# Substitutions in a minibinder against a tail assembly chaperone

The target was a tail assembly chaperone from Actinomycetes, or possibly one domain of it.

Target sequence: MGYLSAEQILTADDLKYEDVDVPEWGGTVRVREMPGTERDKFESAFLGKDGASVRMEGLEGFRARLAAATIVDEHGKPLFRSVAEAKRLGEKSATALQRVCDVATRLSRMSEADVKELAGN

Starting binder sequence: MTREEALRIFNSFPKAVQKALKEAAKKGGKAKPDPFYSGVIRKVAELWDMSDEDMDIFIEVVEEQ

The predicted pose of the binder on its target:
Amino acid sequence: MGYLSAEQILTADDLKYEDVDVPEWGGTVRVREMPGTERDKFESAFLGKDGASVRMEGLEGFRARLAAATIVDEHGKPLFRSVAEAKRLGEKSATALQRVCDVATRLSRMSEADVKELAGN
Amino acid sequence: MTREEALRIFNSFPKAVQKALKEAAKKGGKAKPDPFYSGVIRKVAELWDMSDEDMDIFIEVVEEQ
């Protein structure tokens, strides 16, 4: 087998997702891994101007920001696309947000575990 | 708070934040007065409304990572 082409890479469906029941909101949301560029943006928000220290103000609204970054529609398109929308999501139940964040975290760690298992072989 | 819940909270953070939490837990630990706790641990405890017992559990779990 040869190496993948650019088109094969770009068309591969490589982001995991899980549908999560959220009774507090009266329905189900789809939670998906962040694409690489969105993850980079998400992580950089926690760094100070020196690029190394953690910015404490960046932790405000963490659950809402993680949820906003990972809740998508059935086509993988984010439901909350602006800072203002993510802030509004932060007004919702902390328990509901935590449940969504726990799923988002599990999906990310499943991907990390899969890579480590292959590399450790 | 259970140890499992504490671990899920810790794992939700980006690696830079996880590193800061681990460093703070090792320096500040349970043995030091509250004013010497790292700002990052205190901030997380505030945002998750942790009791003193919750903080003890969270710090212990973070130290194990």

All structures and binding outcomes described here were predicted computationally, and none was measured.

(1) The first mutant carried valine in place of Pro14, a loop residue lying against target Phe42, Glu43, Phe46 and Phe62, and glutamate in place of Lys15, which formed a salt bridge with target Glu112. Predicted binding was greatly reduced relative to the parent, here the starting design. No reliable complex emerged; loss of the rigid proline ring or the charge reversal could have been responsible.

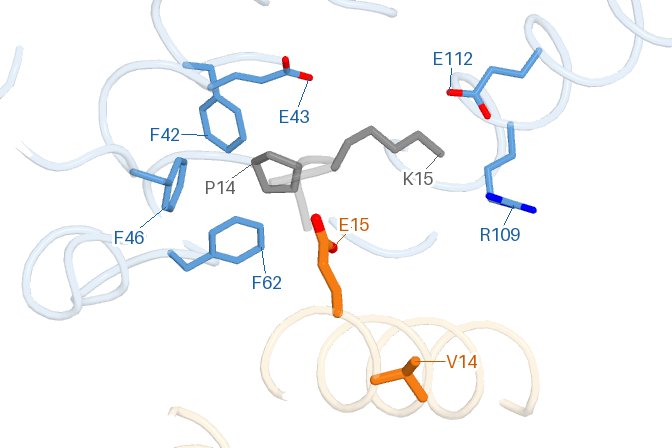
Valine and glutamate (orange) in place of Pro14 and Lys15 (gray), overlaid on the parent's pose, with target Phe46, Phe62 and Glu112 (blue). The close-ups each come from a single predicted structure, whose polar contacts are dashed; the text goes by what most predictions agree on, which may be fewer bonds.

(2) Threonine replaced Asn11, which touched target Arg109; valine replaced Phe13, which touched target Leu59 and Phe62; and isoleucine replaced binder Leu47, which contacted target Leu59 and Arg63. The modelled interaction became much weaker. The binder could not be placed with confidence, perhaps because these β-branched side chains fitted poorly.

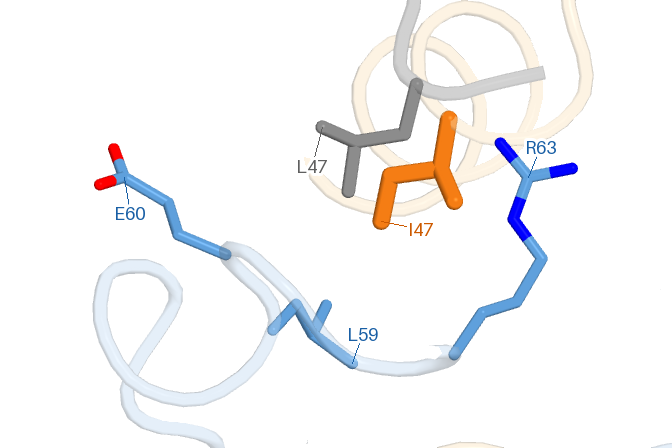
Isoleucine in place of binder Leu47, with target Leu59, Glu60 and Arg63.

(3) Alanine replaced Ser12, which touched target Phe62 and Thr105, and arginine replaced Lys43, the salt-bridge partner of target Glu60. Valine and methionine also replaced binder Phe13 and Leu47, both neighbours of target Leu59. This mutant was far inferior by the score and gave no dependable pose to explain why.

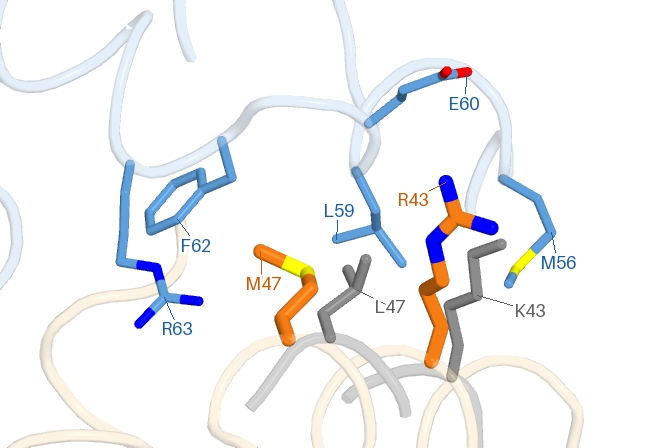
Arginine and methionine in place of binder Lys43 and Leu47, with target Leu59 and Glu60.

(4) Methionine was introduced in place of Phe13, beside target Leu59 and Phe62, and glycine in place of Ala20, beside target Val54. The pair was predicted to be severely damaging. The binding mode was unresolved; glycine may have loosened the binder's second helix.

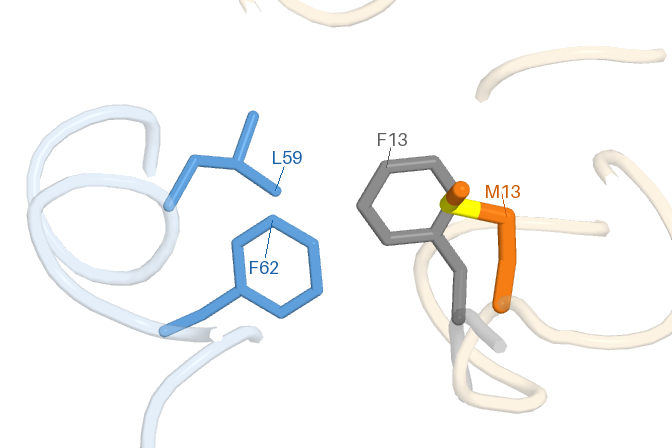
Methionine in place of Phe13, with target Leu59 and Phe62.

(5) Asparagine replaced Ser12, next to target Phe62 and Thr105, and aspartate replaced Trp48, which lay against target Phe62 and Arg63 and hydrogen-bonded to Gln98. The mutant underperformed in silico. No trustworthy complex was obtained, but aspartate was unlikely to cover the surface occupied by an indole ring.

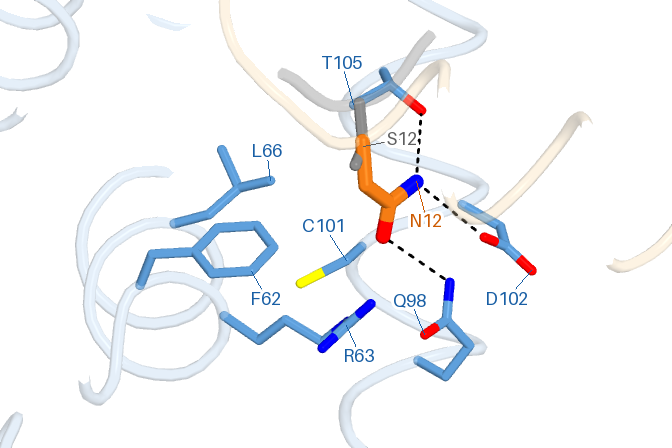
Asparagine in place of Ser12, with target Phe62 and Thr105.

(6) In the third helix, glutamate replaced Phe36, which had no steady target contact, and glutamine replaced binder Leu47, which touched target Leu59 and hydrogen-bonded through its backbone to Arg63. Predicted binding was improved, and this mutant became the parent. Gln47 kept both contacts, reached target Glu60 and hydrogen-bonded to the backbone of Gly61, whereas binder Glu36 only grazed target Met56. An amide plausibly suited the backbone of this target loop, although neither substitution was tested alone.

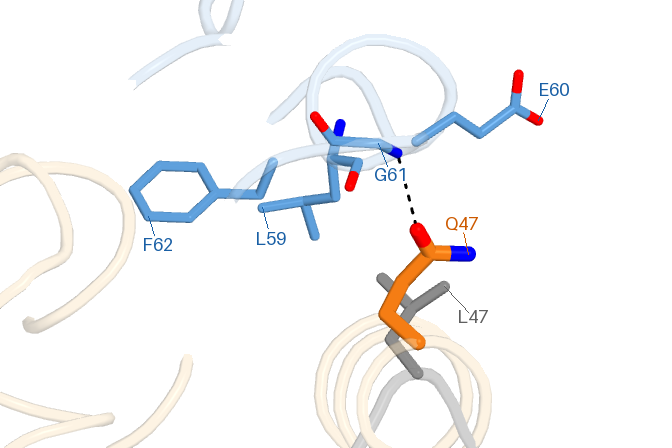
Glutamine in place of binder Leu47, with target Leu59, Glu60 and Gly61.

(7) Methionine replaced Ser12, then touching target Thr105, and leucine replaced Phe13, against target Leu59 and Phe62. Tyrosine replaced Lys15, which brushed target Glu112, and valine replaced Ala16, which scarcely reached target Leu47 and Val54. The mutant outperformed the parent in silico and succeeded it. Met12 spanned target Phe62, Leu66, Cys101, Asp102 and Thr105, and Val16 met target Phe46 and Leu47. The Tyr15 backbone hydrogen-bonded to target Glu43, while Leu13 retained only target Phe62. Fuller coverage of two largely nonpolar patches probably contributed.

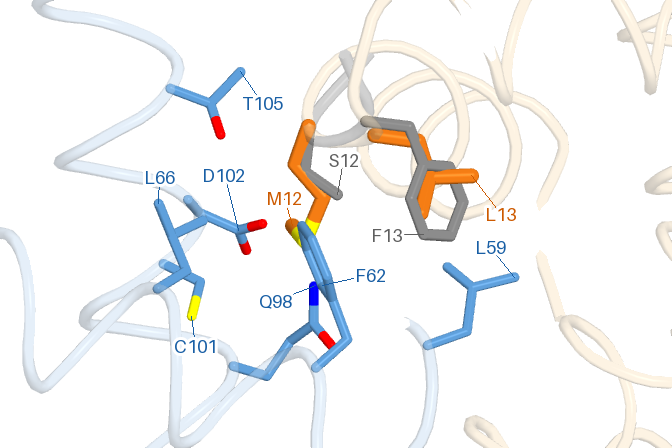
Methionine and leucine in place of Ser12 and Phe13, with target Phe62, Leu66 and Cys101.

(8) Phenylalanine returned in place of Leu13, beside target Phe62, and aspartate replaced Val16, beside target Phe46 and Leu47. The modelled interaction weakened. Phe13 regained target Leu59, but Asp16 lost target Phe46 and the hydrogen bond from binder Tyr15 disappeared, suggesting that a carboxylate suited this hydrophobic patch poorly.

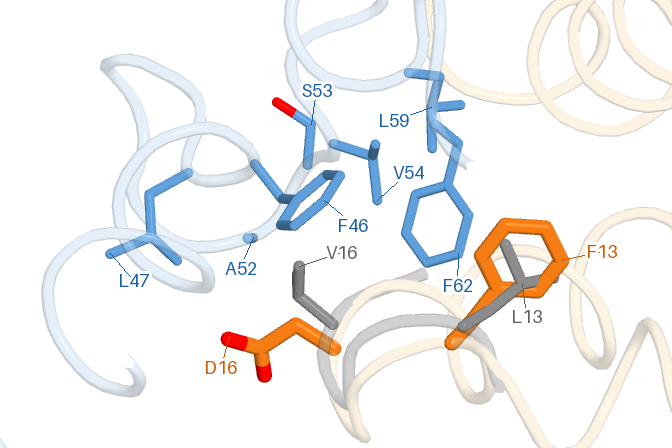
Aspartate and phenylalanine in place of Val16 and Leu13, with target Phe46, Leu47, Leu59 and Phe62.

(9) Serine replaced Met12, which reached target Phe62, Leu66 and Cys101, and tyrosine replaced Gln47, the hydrogen-bond partner of target Gly61. Predicted binding fell sharply. Ser12 touched only target Phe62 and Thr105, and Tyr47 bonded to the backbone of target Arg63 rather than Gly61. The space vacated by methionine probably mattered.

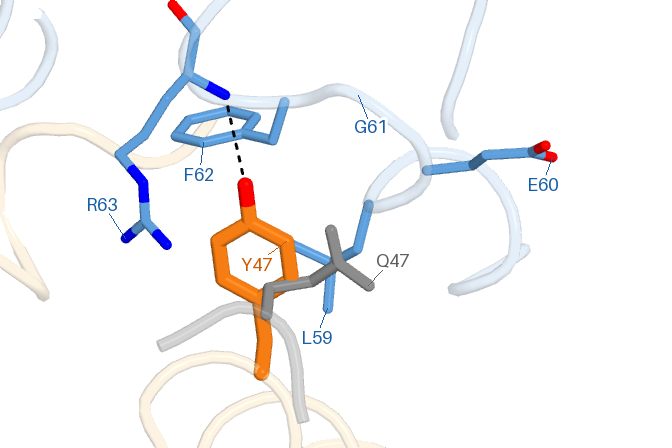
Tyrosine in place of Gln47, with target Leu59, Gly61 and Arg63.

(10) This mutant had methionine in place of Leu13, which touched target Phe62, and tyrosine in place of Val16, which touched target Phe46 and Leu47. It was inferior by the score. Met13 kept its contact, and Tyr16 spread over target Leu47, Ala52, Ser53 and Val54, hydrogen-bonding to the loop backbone. These additions may not have compensated for leaving target Phe46.

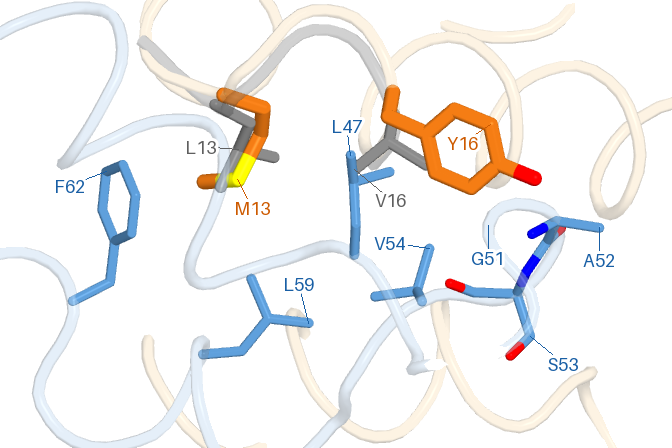
Tyrosine and methionine in place of Val16 and Leu13, with target Ala52, Ser53 and Phe62.

(11) Leucine replaced Phe10, which had no steady target contact; lysine replaced Asn11, against target Arg109; and serine replaced Met12, within the patch around target Leu66. The combination was predicted to be highly damaging. Ser12 retained only target Thr105, and Lys11 merely skimmed target Thr105 and Leu118, again implicating lost packing along the binder's first helix.

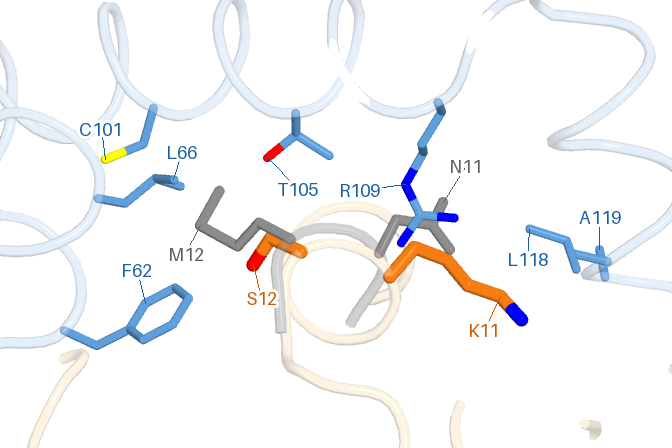
Serine and lysine in place of Met12 and Asn11, with target Leu66, Thr105 and Arg109.

(12) Leucine replaced Arg8, salt-bridged to target Asp102, and serine replaced Val16, against target Phe46 and Leu47. Arginine replaced Ala20, in marginal contact with target Val54, and aspartate replaced Gln47, bonded to target Gly61. The mutant underperformed badly in silico. Without a credible pose, the cause could not be assigned.

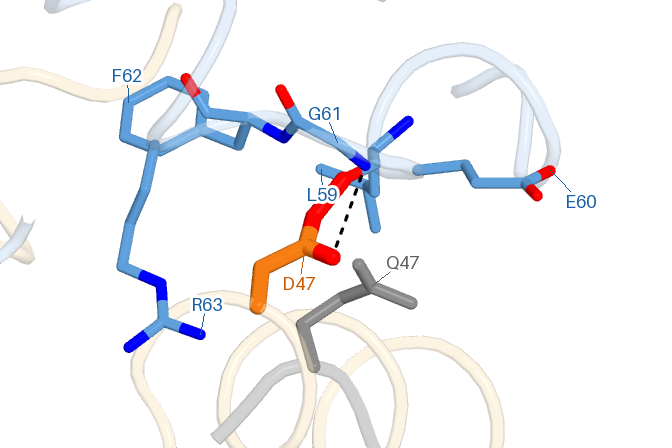
Aspartate in place of Gln47, with target Glu60 and Gly61.

(13) Phenylalanine was introduced in place of Asn11, which touched target Arg109, with lysine in place of Arg42 and leucine in place of Met55, neither in steady contact with the target. The modelled interaction grew stronger, and the mutant became the parent. Phe11 lay against target Met110 and hydrogen-bonded through its backbone to Arg109. Binder Val16 gained target Val54, and the Arg8 salt bridge moved from target Asp102 to Glu112. Aromatic packing against methionine was a likely contributor, though it was not isolated.

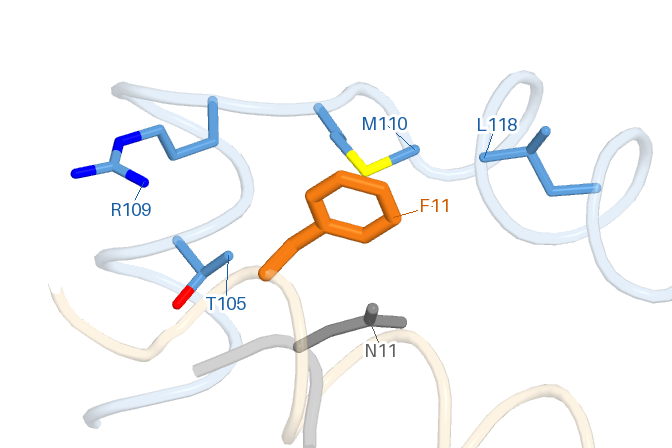
Phenylalanine in place of Asn11, with target Arg109 and Met110.

(14) Lysine replaced Arg8, which touched target Asp102 and Val115 and paired with Glu112, and asparagine replaced Gln65, which grazed target Leu118. Predicted binding was reduced. Lys8 hardly reached target Asp102 and Asn65 made no steady contact, suggesting that charge alone could not reproduce arginine's reach.

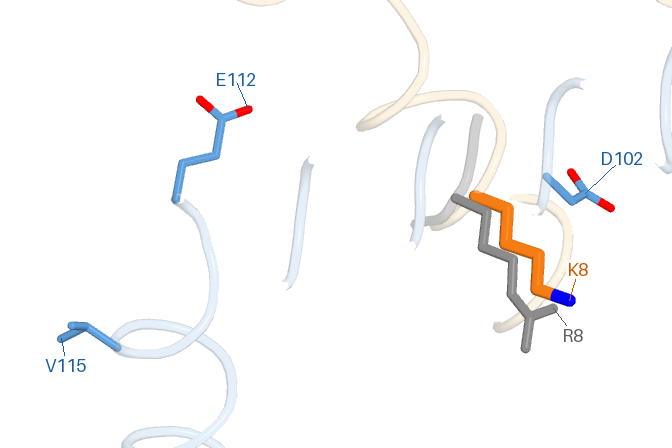
Lysine in place of Arg8, with target Asp102, Glu112 and Val115.

(15) Arginine replaced Glu4, against target Val115, and serine replaced Leu13, against target Phe62. Valines replaced Tyr15 and Trp48, hydrogen-bonded to target Glu43 and Gln98, respectively. By the score, this mutant was far inferior. The binder shifted: Arg4 and Val15 lacked steady contacts, Ser13 only brushed target Phe62, and Val48 touched target Phe62 and Arg63 but lost Gln98. Several anchors had probably been weakened together.

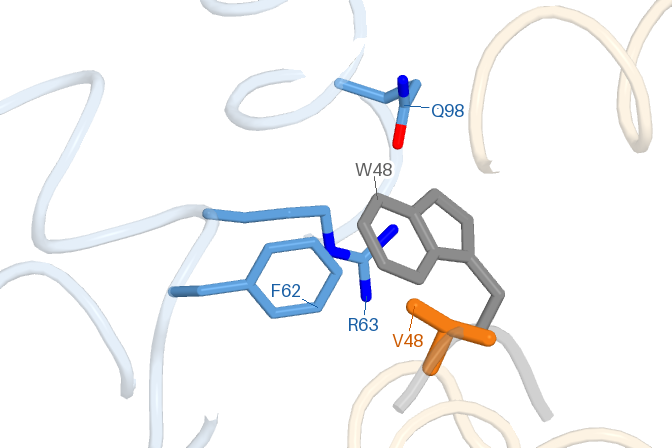
Valine in place of Trp48, with target Phe62, Arg63 and Gln98.

(16) Lysine replaced Arg8, paired with target Glu112; serine replaced Met12, against target Phe62, Leu66 and Cys101; and glutamate replaced Val16, against target Phe46, Leu47 and Val54. A much weaker modelled interaction resulted. The new residues touched only target Asp102, Thr105 and Leu47, respectively, consistent with a need for both the salt bridge and nonpolar coverage.

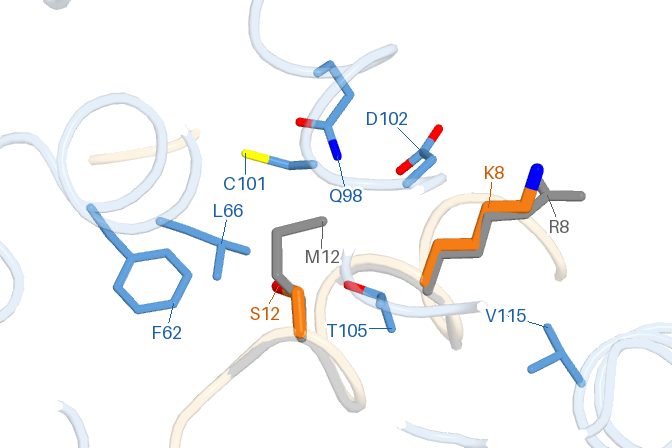
Serine and lysine in place of Met12 and Arg8, with target Phe62, Asp102 and Thr105.

(17) Methionine replaced Phe11, beside target Met110; alanine replaced Val16, beside target Phe46, Leu47 and Val54; and histidine replaced Gln47, bonded to target Gly61. These substitutions were predicted to be very damaging. No convincing complex formed, possibly because the smaller nonpolar residues covered less surface and histidine could not mimic glutamine.

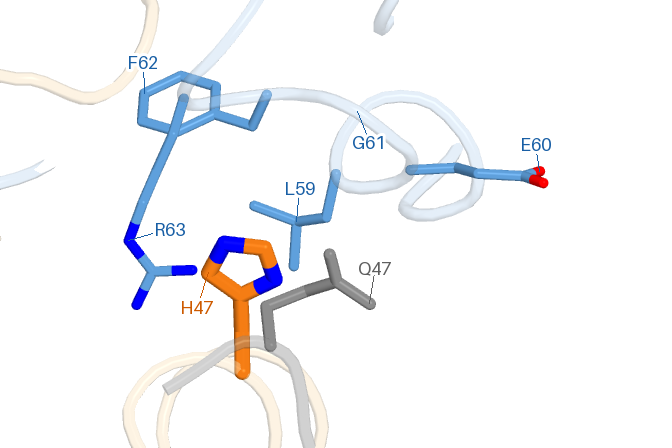
Histidine in place of Gln47, with target Leu59, Glu60 and Gly61.

(18) Tyrosines replaced Glu4, against target Val115, and Val17, against target Val54 and Leu59. Isoleucines replaced Met12 and Val16, on the patches around target Phe62 and Phe46, respectively. Predicted binding was greatly reduced. The pose was uncertain, but added bulk or branching may have spoiled the fit.

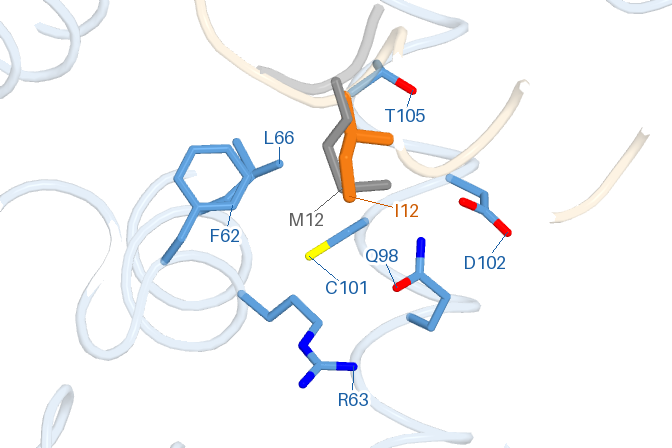
Isoleucine in place of Met12, with target Phe62, Leu66 and Cys101.

(19) This mutant carried isoleucine in place of Arg8, which contacted target Asp102, Glu112 and Val115, and tyrosine in place of Val40, which touched target Met56. It underperformed the parent in silico. Tyr40 kept its contact, but Ile8 retained only target Asp102, and binder Leu13 and Val16 lost target Phe62 and Phe46, respectively. The missing salt bridge and disturbed packing were plausible causes.

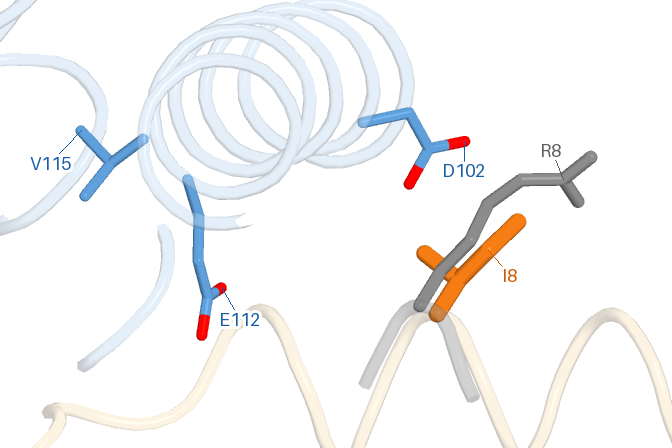
Isoleucine in place of Arg8, with target Asp102, Glu112 and Val115.

The best design was mutant 13, which also inherited the substitutions of mutants 6 and 7 and was far superior to the starting binder by the score.

Final binder sequence: MTREEALRIFFMLPYVVQKALKEAAKKGGKAKPDPEYSGVIKKVAEQWDMSDEDLDIFIEVVEEQ

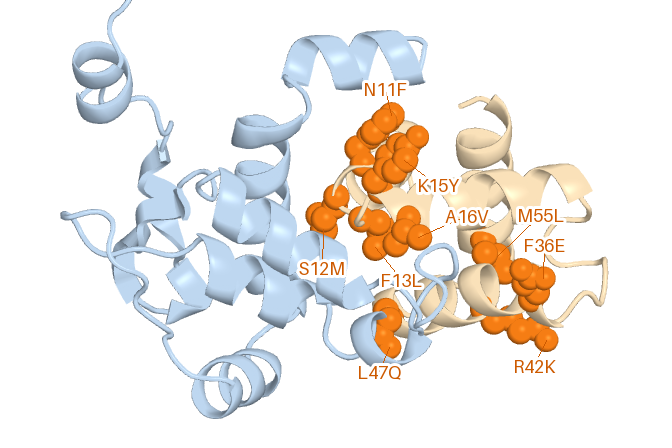
The final complex, with the target pale blue, the binder pale orange and side chains differing from the start as orange spheres.

The predictions favored a nonpolar centre on the binder: long, unbranched Met12 against target Phe62, Leu66 and Cys101; Leu13 and Pro14 around target Phe62; compact Val16 and Val17 across target Phe46, Leu47, Val54 and Leu59; and aromatic Phe11 on target Met110. Around this centre they favored polar anchors, with Arg8 and Lys43 pairing with target Glu112 and Glu60, the Gln47 amide bonding to the backbone of target Gly61, and Trp48 bonding to target Gln98. They disfavored mutants with small or β-branched residues at binder positions 12 and 13, acidic or bulky residues at 16, or replacements for Arg8 or Gln47. Because every mutant combined substitutions, these preferences for individual positions remained inferences.